The target is a minor capsid protein from Vagococcus, or possibly one domain of it.

Target sequence: MSGVRIKIQTTGMKDKIKNAGKIAQEAVSVQIAVDSNEYIPKEFGALEASVFADSNFSRGQIIWGVHYAVFVYYGLHMRLRTDKNRNASHLWFEVAKTQKMGDWMRLVSNVYKKEL

Starting minibinder: SEEEEEILKEAKSILKVLKKSKLFKKKKKKEDGDDEEDDLEELFKFILEHLKSLFENLFIYVDNDKEMRKISQ

Computed backbone of the complex, before any changes:
Amino acid sequence: MSGVRIKIQTTGMKDKIKNAGKIAQEAVSVQIAVDSNEYIPKEFGALEASVFADSNFSRGQIIWGVHYAVFVYYGLHMRLRTDKNRNASHLWFEVAKTQKMGDWMRLVSNVYKKEL
Amino acid sequence: SEEEEEILKEAKSILKVLKKSKLFKKKKKKEDGDDEEDDLEELFKFILEHLKSLFENLFIYVDNDKEMRKISQ
Repeated sequence: MSGVRIKIQTTGMKDKIKNAGKIAQEAVSVQIAVDSNEYIPKEFGALEASVFADSNFSRGQIIWGVHYAVFVYYGLHMRLRTDKNRNASHLWFEVAKTQKMGDWMRLVSNVYKKEL
Repeated sequence: SEEEEEILKEAKSILKVLKKSKLFKKKKKKEDGDDEEDDLEELFKFILEHLKSLFENLFIYVDNDKEMRKISQ
């Protein structure tokens, strides 16, 4: 019986990696939503809130689900108010990615390091 | 690309932690370095593919118009 444990523990590394990946996917998805929302104009509070209502973070699905979201995201013809949010921008996910991609990768890596 | 290099760096960092773990060290009865090197390379490839898959499976949607954006792009 004593020799079997070593083989099981080695096989368990892949299972631990898969489990850590599930945790990391949800964690990074939530963080992406939070970080992206920092660039959403404050007059669009429903848009900001929709990412938490519409997303499936455990599956890596990050959804701003209000009907007008696409127009704000891509609409260069729209004027964005910056008086309450100086960082307000179109393409809020892409702006956040430029600033935070390293932090998101570090968050994922830290989940793996913690769970292993 | 820069994103691929970053993923490789993080995969190496995760492998480094695993090499120090008690689970990995209890496999020490395999004394031949060839066997250990093959096991390490397989584990690295597994970590790398998991990280790539994790970022490739992040889907960004606006307005439910089926506009998808993968974060690893």

The site combines helical surfaces with an exposed strand. The 73-residue binder lays its helices against target M13, I17, M105, V108 and Y112, and pairs a strand with the target backbone from G60 to W64. Structures and outcomes here are computed rather than measured, with every effect resting on a model's assessment of the predicted interface. Each round mutates the parent sequence, meaning the best binder so far.

Round 1 introduces K25->E/R69->I, which is predicted to boost binding. Binder position 69 trades a salt bridge with target E94 for a glancing contact with V70, while position 25 begins to graze target I8 and Q9. The binder's D63 and D65 also gain backbone hydrogen bonds. Either mutation could be responsible, and both are kept.

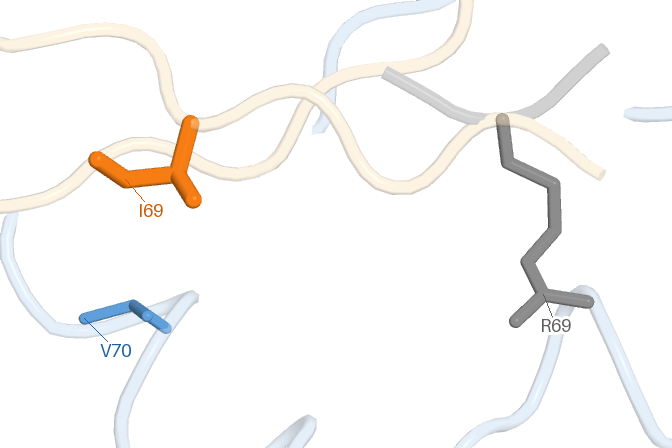
R69->I near target V70, with the old binder overlaid on the new pose, the old side chain gray, the new orange and target residues blue. In every panel, a dashed line is a polar contact in that particular model; only those that persist from model to model count as bonds in the text.

In round 2, E6->R/D63->G leaves predicted binding essentially unchanged. Binder R6 stays against target M105 without the former salt bridge to R106. Glycine in the binder's loop retains only the backbone bond to target W64, suggesting that the other contacts there are dispensable. The parent sequence stands.

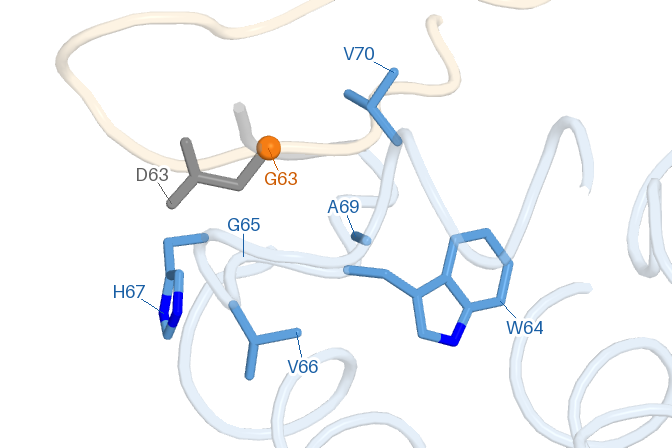
D63->G beside target W64, G65, V66, H67, A69 and V70.

Round 3, E6->S/L18->F, is predicted to bind about as well as the parent sequence. In the binder's first helix, serine only skims target M105, while phenylalanine adds target M13 to leucine's contacts with I17 and L116. A larger hydrophobe seems tolerated, but neither mutation is retained.

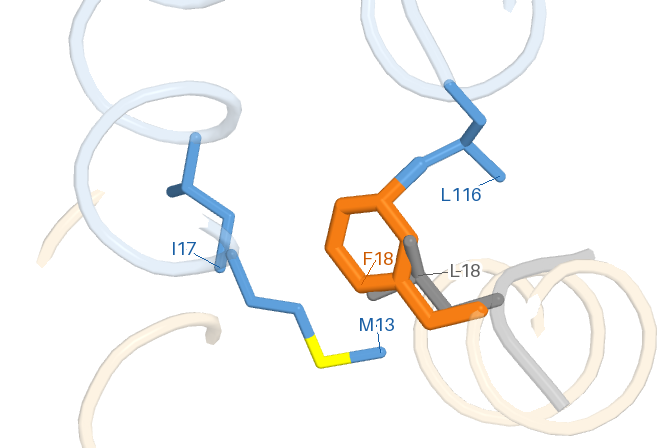
L18->F among target M13, I17 and L116.

With S13->D/V62->I in round 4, predicted binding is improved, and both carry forward. Binder position 13 loses its hydrogen bond to target K113. On the binder's strand, isoleucine meets target W64, A69, V70 and Y73, as valine does. Its extra carbon may fill this hydrophobic pocket better, though that effect is not isolated.

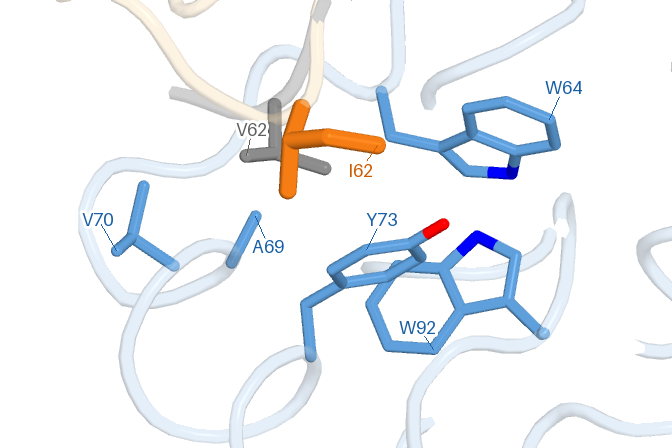
V62->I among target W64, A69, V70, Y73 and W92.

Round 5 tries D39->E, with no appreciable change in predicted binding. The longer acid in the binder's third helix keeps the same charge and the same neighbour, target I8. It is not adopted.

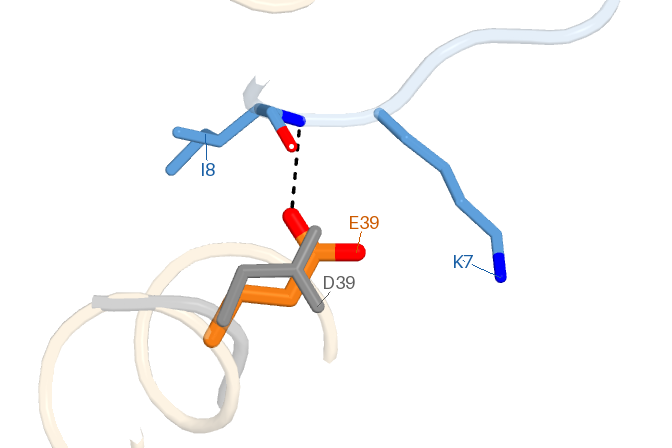
D39->E near target K7 and I8.

Round 6 tries D39->M, which is predicted to strengthen binding and joins the parent sequence. The side chain's contact moves from target I8 to T10, and binder E31 and D38 now reach target Q9 and I6. Since glutamate makes little difference here, the benefit probably comes from replacing charge with a flexible nonpolar group.

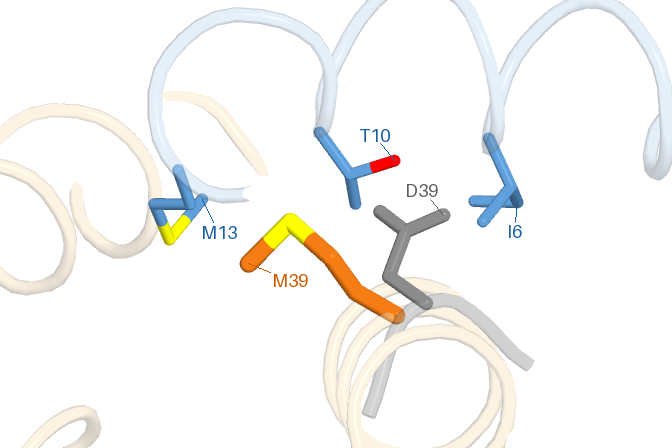
D39->M near target I6, T10 and M13, with the old binder overlaid on the new pose.

In round 7, F24->W/Y61->P is predicted to diminish binding sharply and is discarded. The variant cannot be placed reliably, so only the old contacts offer clues. Binder Y61 forms backbone hydrogen bonds with target I62 and W64, a pairing that proline, lacking an amide hydrogen, would likely disrupt. Tryptophan might also crowd target M13, where binder F24 rests.

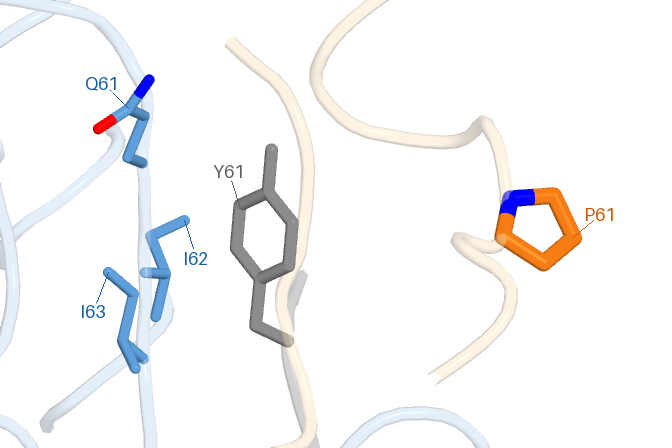
Y61->P beside target Q61, I62 and I63, with the variant overlaid on the earlier pose.

The round 8 variant, E6->R/E31->F, is predicted to bind better and becomes the parent sequence. Binder R6 remains against target M105 despite the like charge of nearby R106. In a binder loop, F31 replaces a hydrogen bond to target Q9 with packing against R5 and Q9. The ring is the likelier contributor, given round 2, but neither mutation is tested alone.

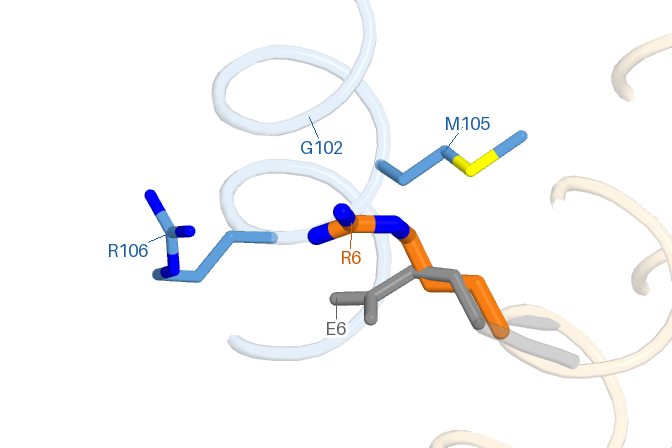
E6->R near target G102, M105 and R106.

Round 9 pairs L18->I/D38->E, and predicted binding is reduced. Binder position 18 keeps target L116 but exchanges M13 for I17, while position 38 still touches target I6. Isoleucine's branching near the backbone may suit this spot less well. Both mutations are dropped.

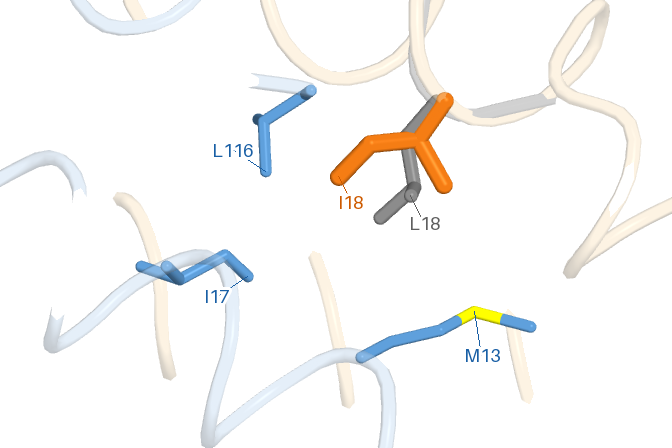
L18->I among target M13, I17 and L116.

For Y61->I/I71->Y in round 10, predicted binding is about level, so the parent sequence stays. Isoleucine preserves the backbone bonds to target I62 and W64, suggesting that pairing matters more here than a ring. Near the binder's tail, tyrosine gains packing with target I32 and K97 but leaves M101.

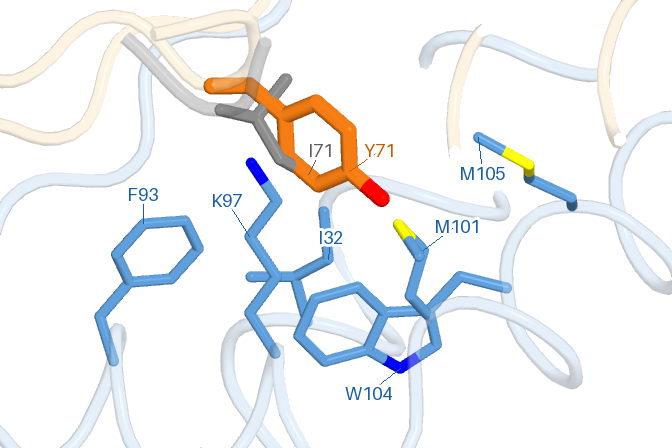
I71->Y among target I32, F93, K97, M101 and W104.

Round 11, L18->I/D38->N, is predicted to weaken binding and is set aside. Isoleucine again swaps target M13 for I17, and asparagine maintains the contact with target I6. The repetition points toward binder I18, although both variants carrying it also remove the binder's D38.

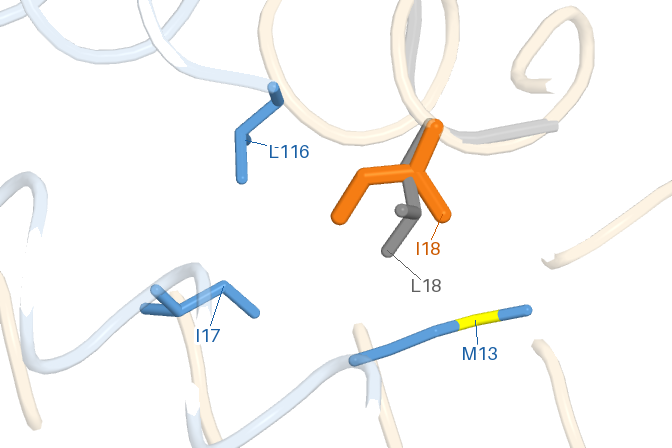
L18->I beside target M13, I17 and L116.

In round 12, the F31->L/F46->L variant is predicted to bind worse and is not kept. Binder position 31 loses its hold on target R5 and Q9. In the third helix, binder L46 still meets target K14, I17 and K18, though with a smaller side chain. Losing either aromatic face could explain the decline.

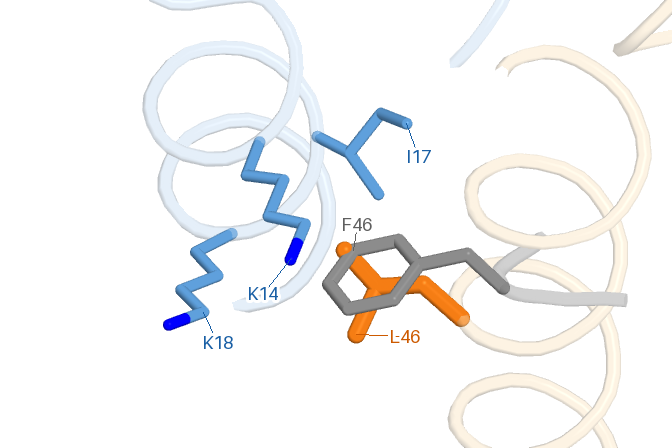
F46->L against target K14, I17 and K18.

Round 13 combines F31->L/I60->T, which is predicted to diminish binding. Position 31 again disengages, the binder's strand loses the side-chain contacts from position 60 to target I62, W64 and F93, and the pose shifts. Small, polar threonine seems poorly suited to that hydrophobic patch, but its share of the loss is unclear. Neither mutation carries forward.

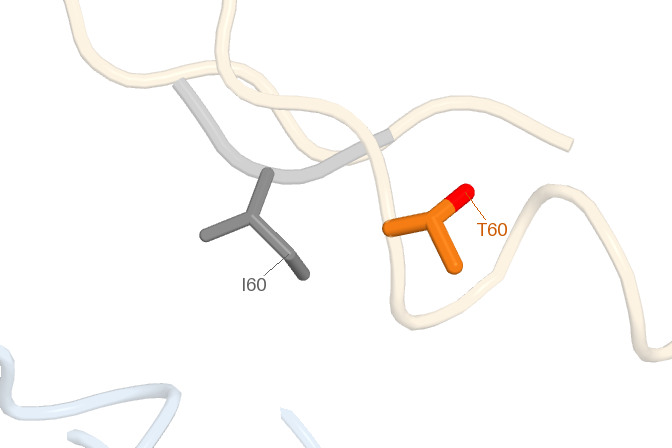
I60->T with the old binder overlaid on the new pose and no target residue close enough to draw.

After S21->A/I71->Y in round 14, predicted binding is reduced, and the parent sequence holds. Alanine removes a faint contact between a binder loop and target L116, while tyrosine sits as in round 10. Farther away, binder D35 loses its salt bridge to target R5. These contacts do not single out a cause.

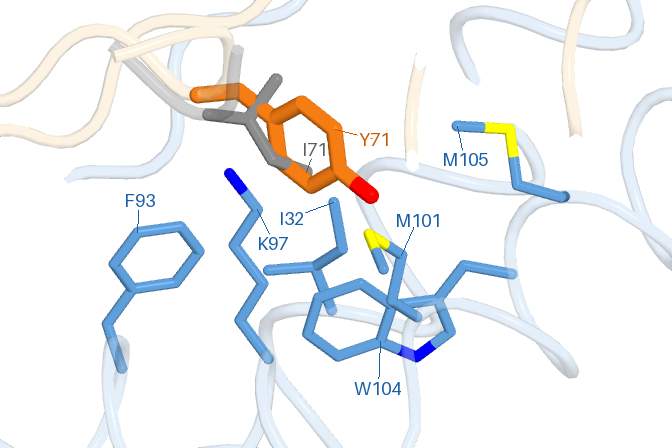
I71->Y near target I32, F93, K97, M101 and W104.

Round 15 makes D63->S alone, leaving predicted binding roughly unchanged. Serine keeps the backbone bond to target W64 and adds others to A69 and V70, but binder L54, N57 and L58 each give up a contact. The gains and losses may cancel, and serine is not adopted.

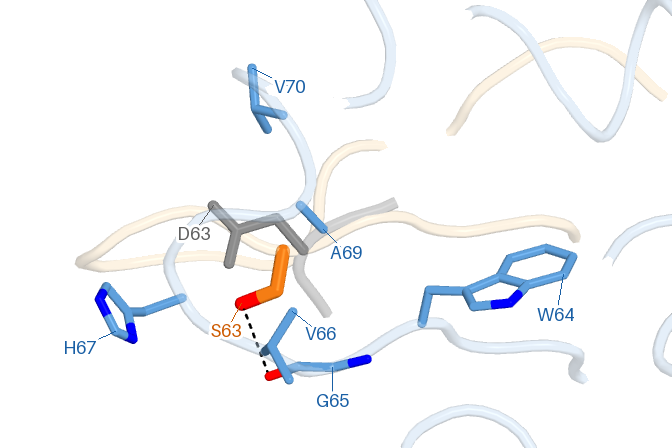
D63->S beside target W64, G65, V66, H67, A69 and V70.

In round 16, F24->V is predicted to weaken binding greatly and is rejected. Valine in the binder's second helix still touches target M13, but binder L18 no longer does. The size of the loss suggests that phenylalanine's bulk supports the whole hydrophobic cluster around that methionine.

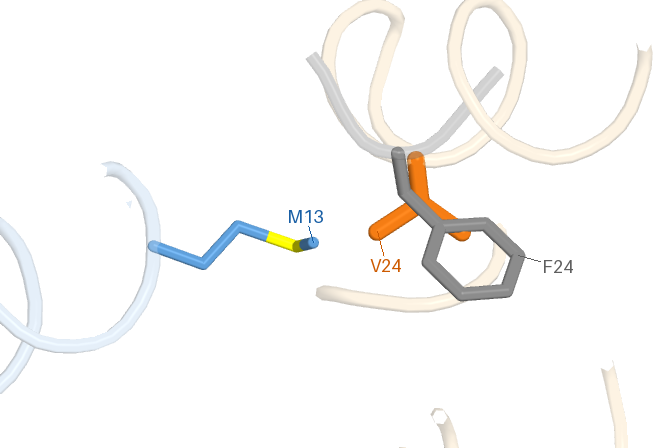
F24->V against target M13.

With L58->R/N64->E, the round 17 variant is predicted to bind far worse and is dropped. Arginine forms hydrogen bonds to target S29 and the G60 backbone but abandons leucine's packing with target V28. Glutamate loses asparagine's hydrogen bond to the target G65 backbone. Charge at either end of the binder's pairing strand may be costly.

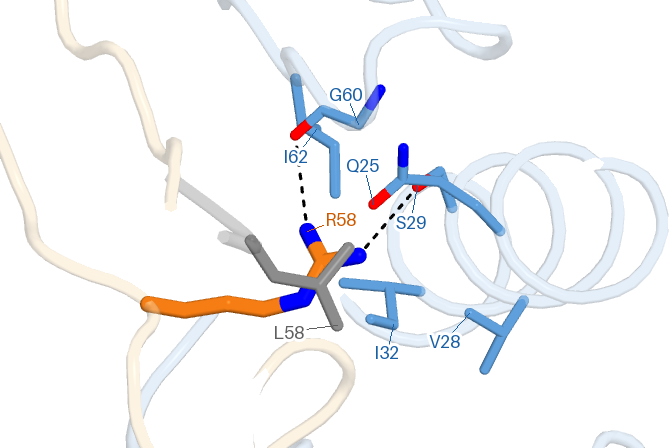
L58->R among target Q25, V28, S29, I32, G60 and I62.

Round 18 tests L58->F, and predicted binding is effectively unchanged. The ring keeps target V28 while exchanging G60 for Q25, consistent with a position that accepts different hydrophobic shapes. Leucine stays.

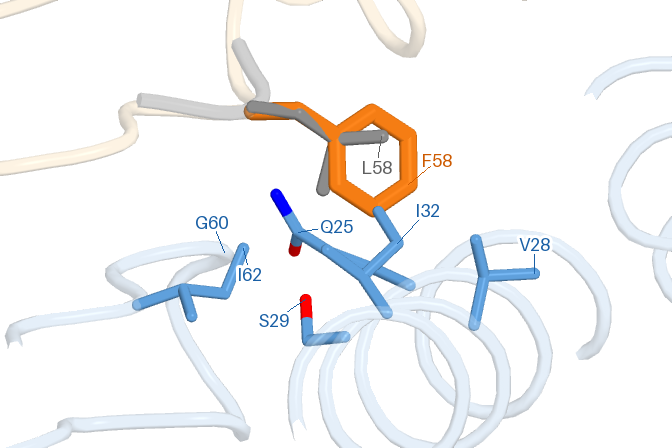
L58->F among target Q25, V28, S29, I32, G60 and I62.

In round 19, K30->Q makes little difference to predicted binding and is not retained. The lysine in the binder's second helix has no stable target partner, and glutamine merely brushes target R5 and Q9, so the position appears peripheral.

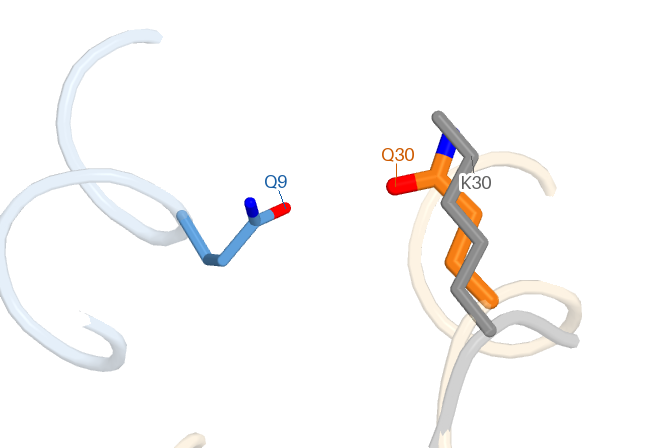
K30->Q near target Q9.

The best design overall comes from round 8, carries E6->R/S13->D/K25->E/E31->F/D39->M/V62->I/R69->I, and is predicted to bind far better than the start, with a confidently modelled interface.

Final sequence: SEEEERILKEAKDILKVLKKSKLFEKKKKKFDGDDEEDMLEELFKFILEHLKSLFENLFIYIDNDKEMIKISQ

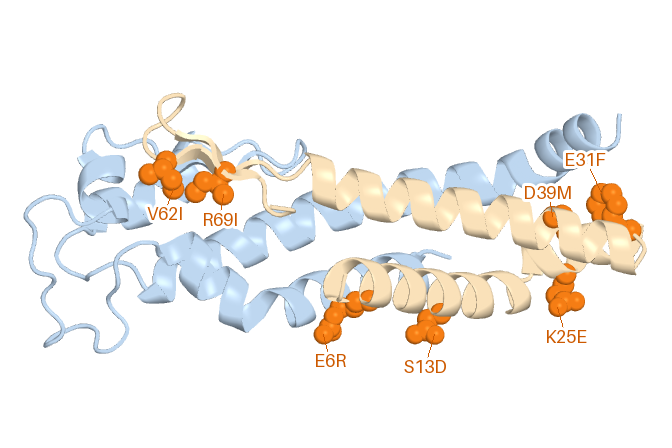
The final complex, with the target pale blue, the binder pale orange and side chains that differ from the start as orange spheres.

The predictions favor a binder that combines strand pairing with broad hydrophobic coverage. Binder residues 59 to 63 bond to the target backbone, with isoleucines at 60 and 62 beside target W64 and leucine or phenylalanine at 58 against target V28. Binder I69 and I71 cover target Y73, F93 and W104, while binder F46, L54 and F55 line the target helices. Toward the target's N-terminus, the preferred binder has F24 and leucine or phenylalanine at 18 against target M13, nonpolar methionine at 39, and probably an aromatic ring at 31. Single mutations support F24 and M39 most directly, whereas binder positions 6, 30 and 63 look permissive.

The predictions argue most clearly against shrinking binder F24 to valine. Paired mutations add caution about isoleucine at 18, tryptophan at 24, leucine at 31, threonine at 60, proline within the pairing strand, and charged side chains at 58 and 64.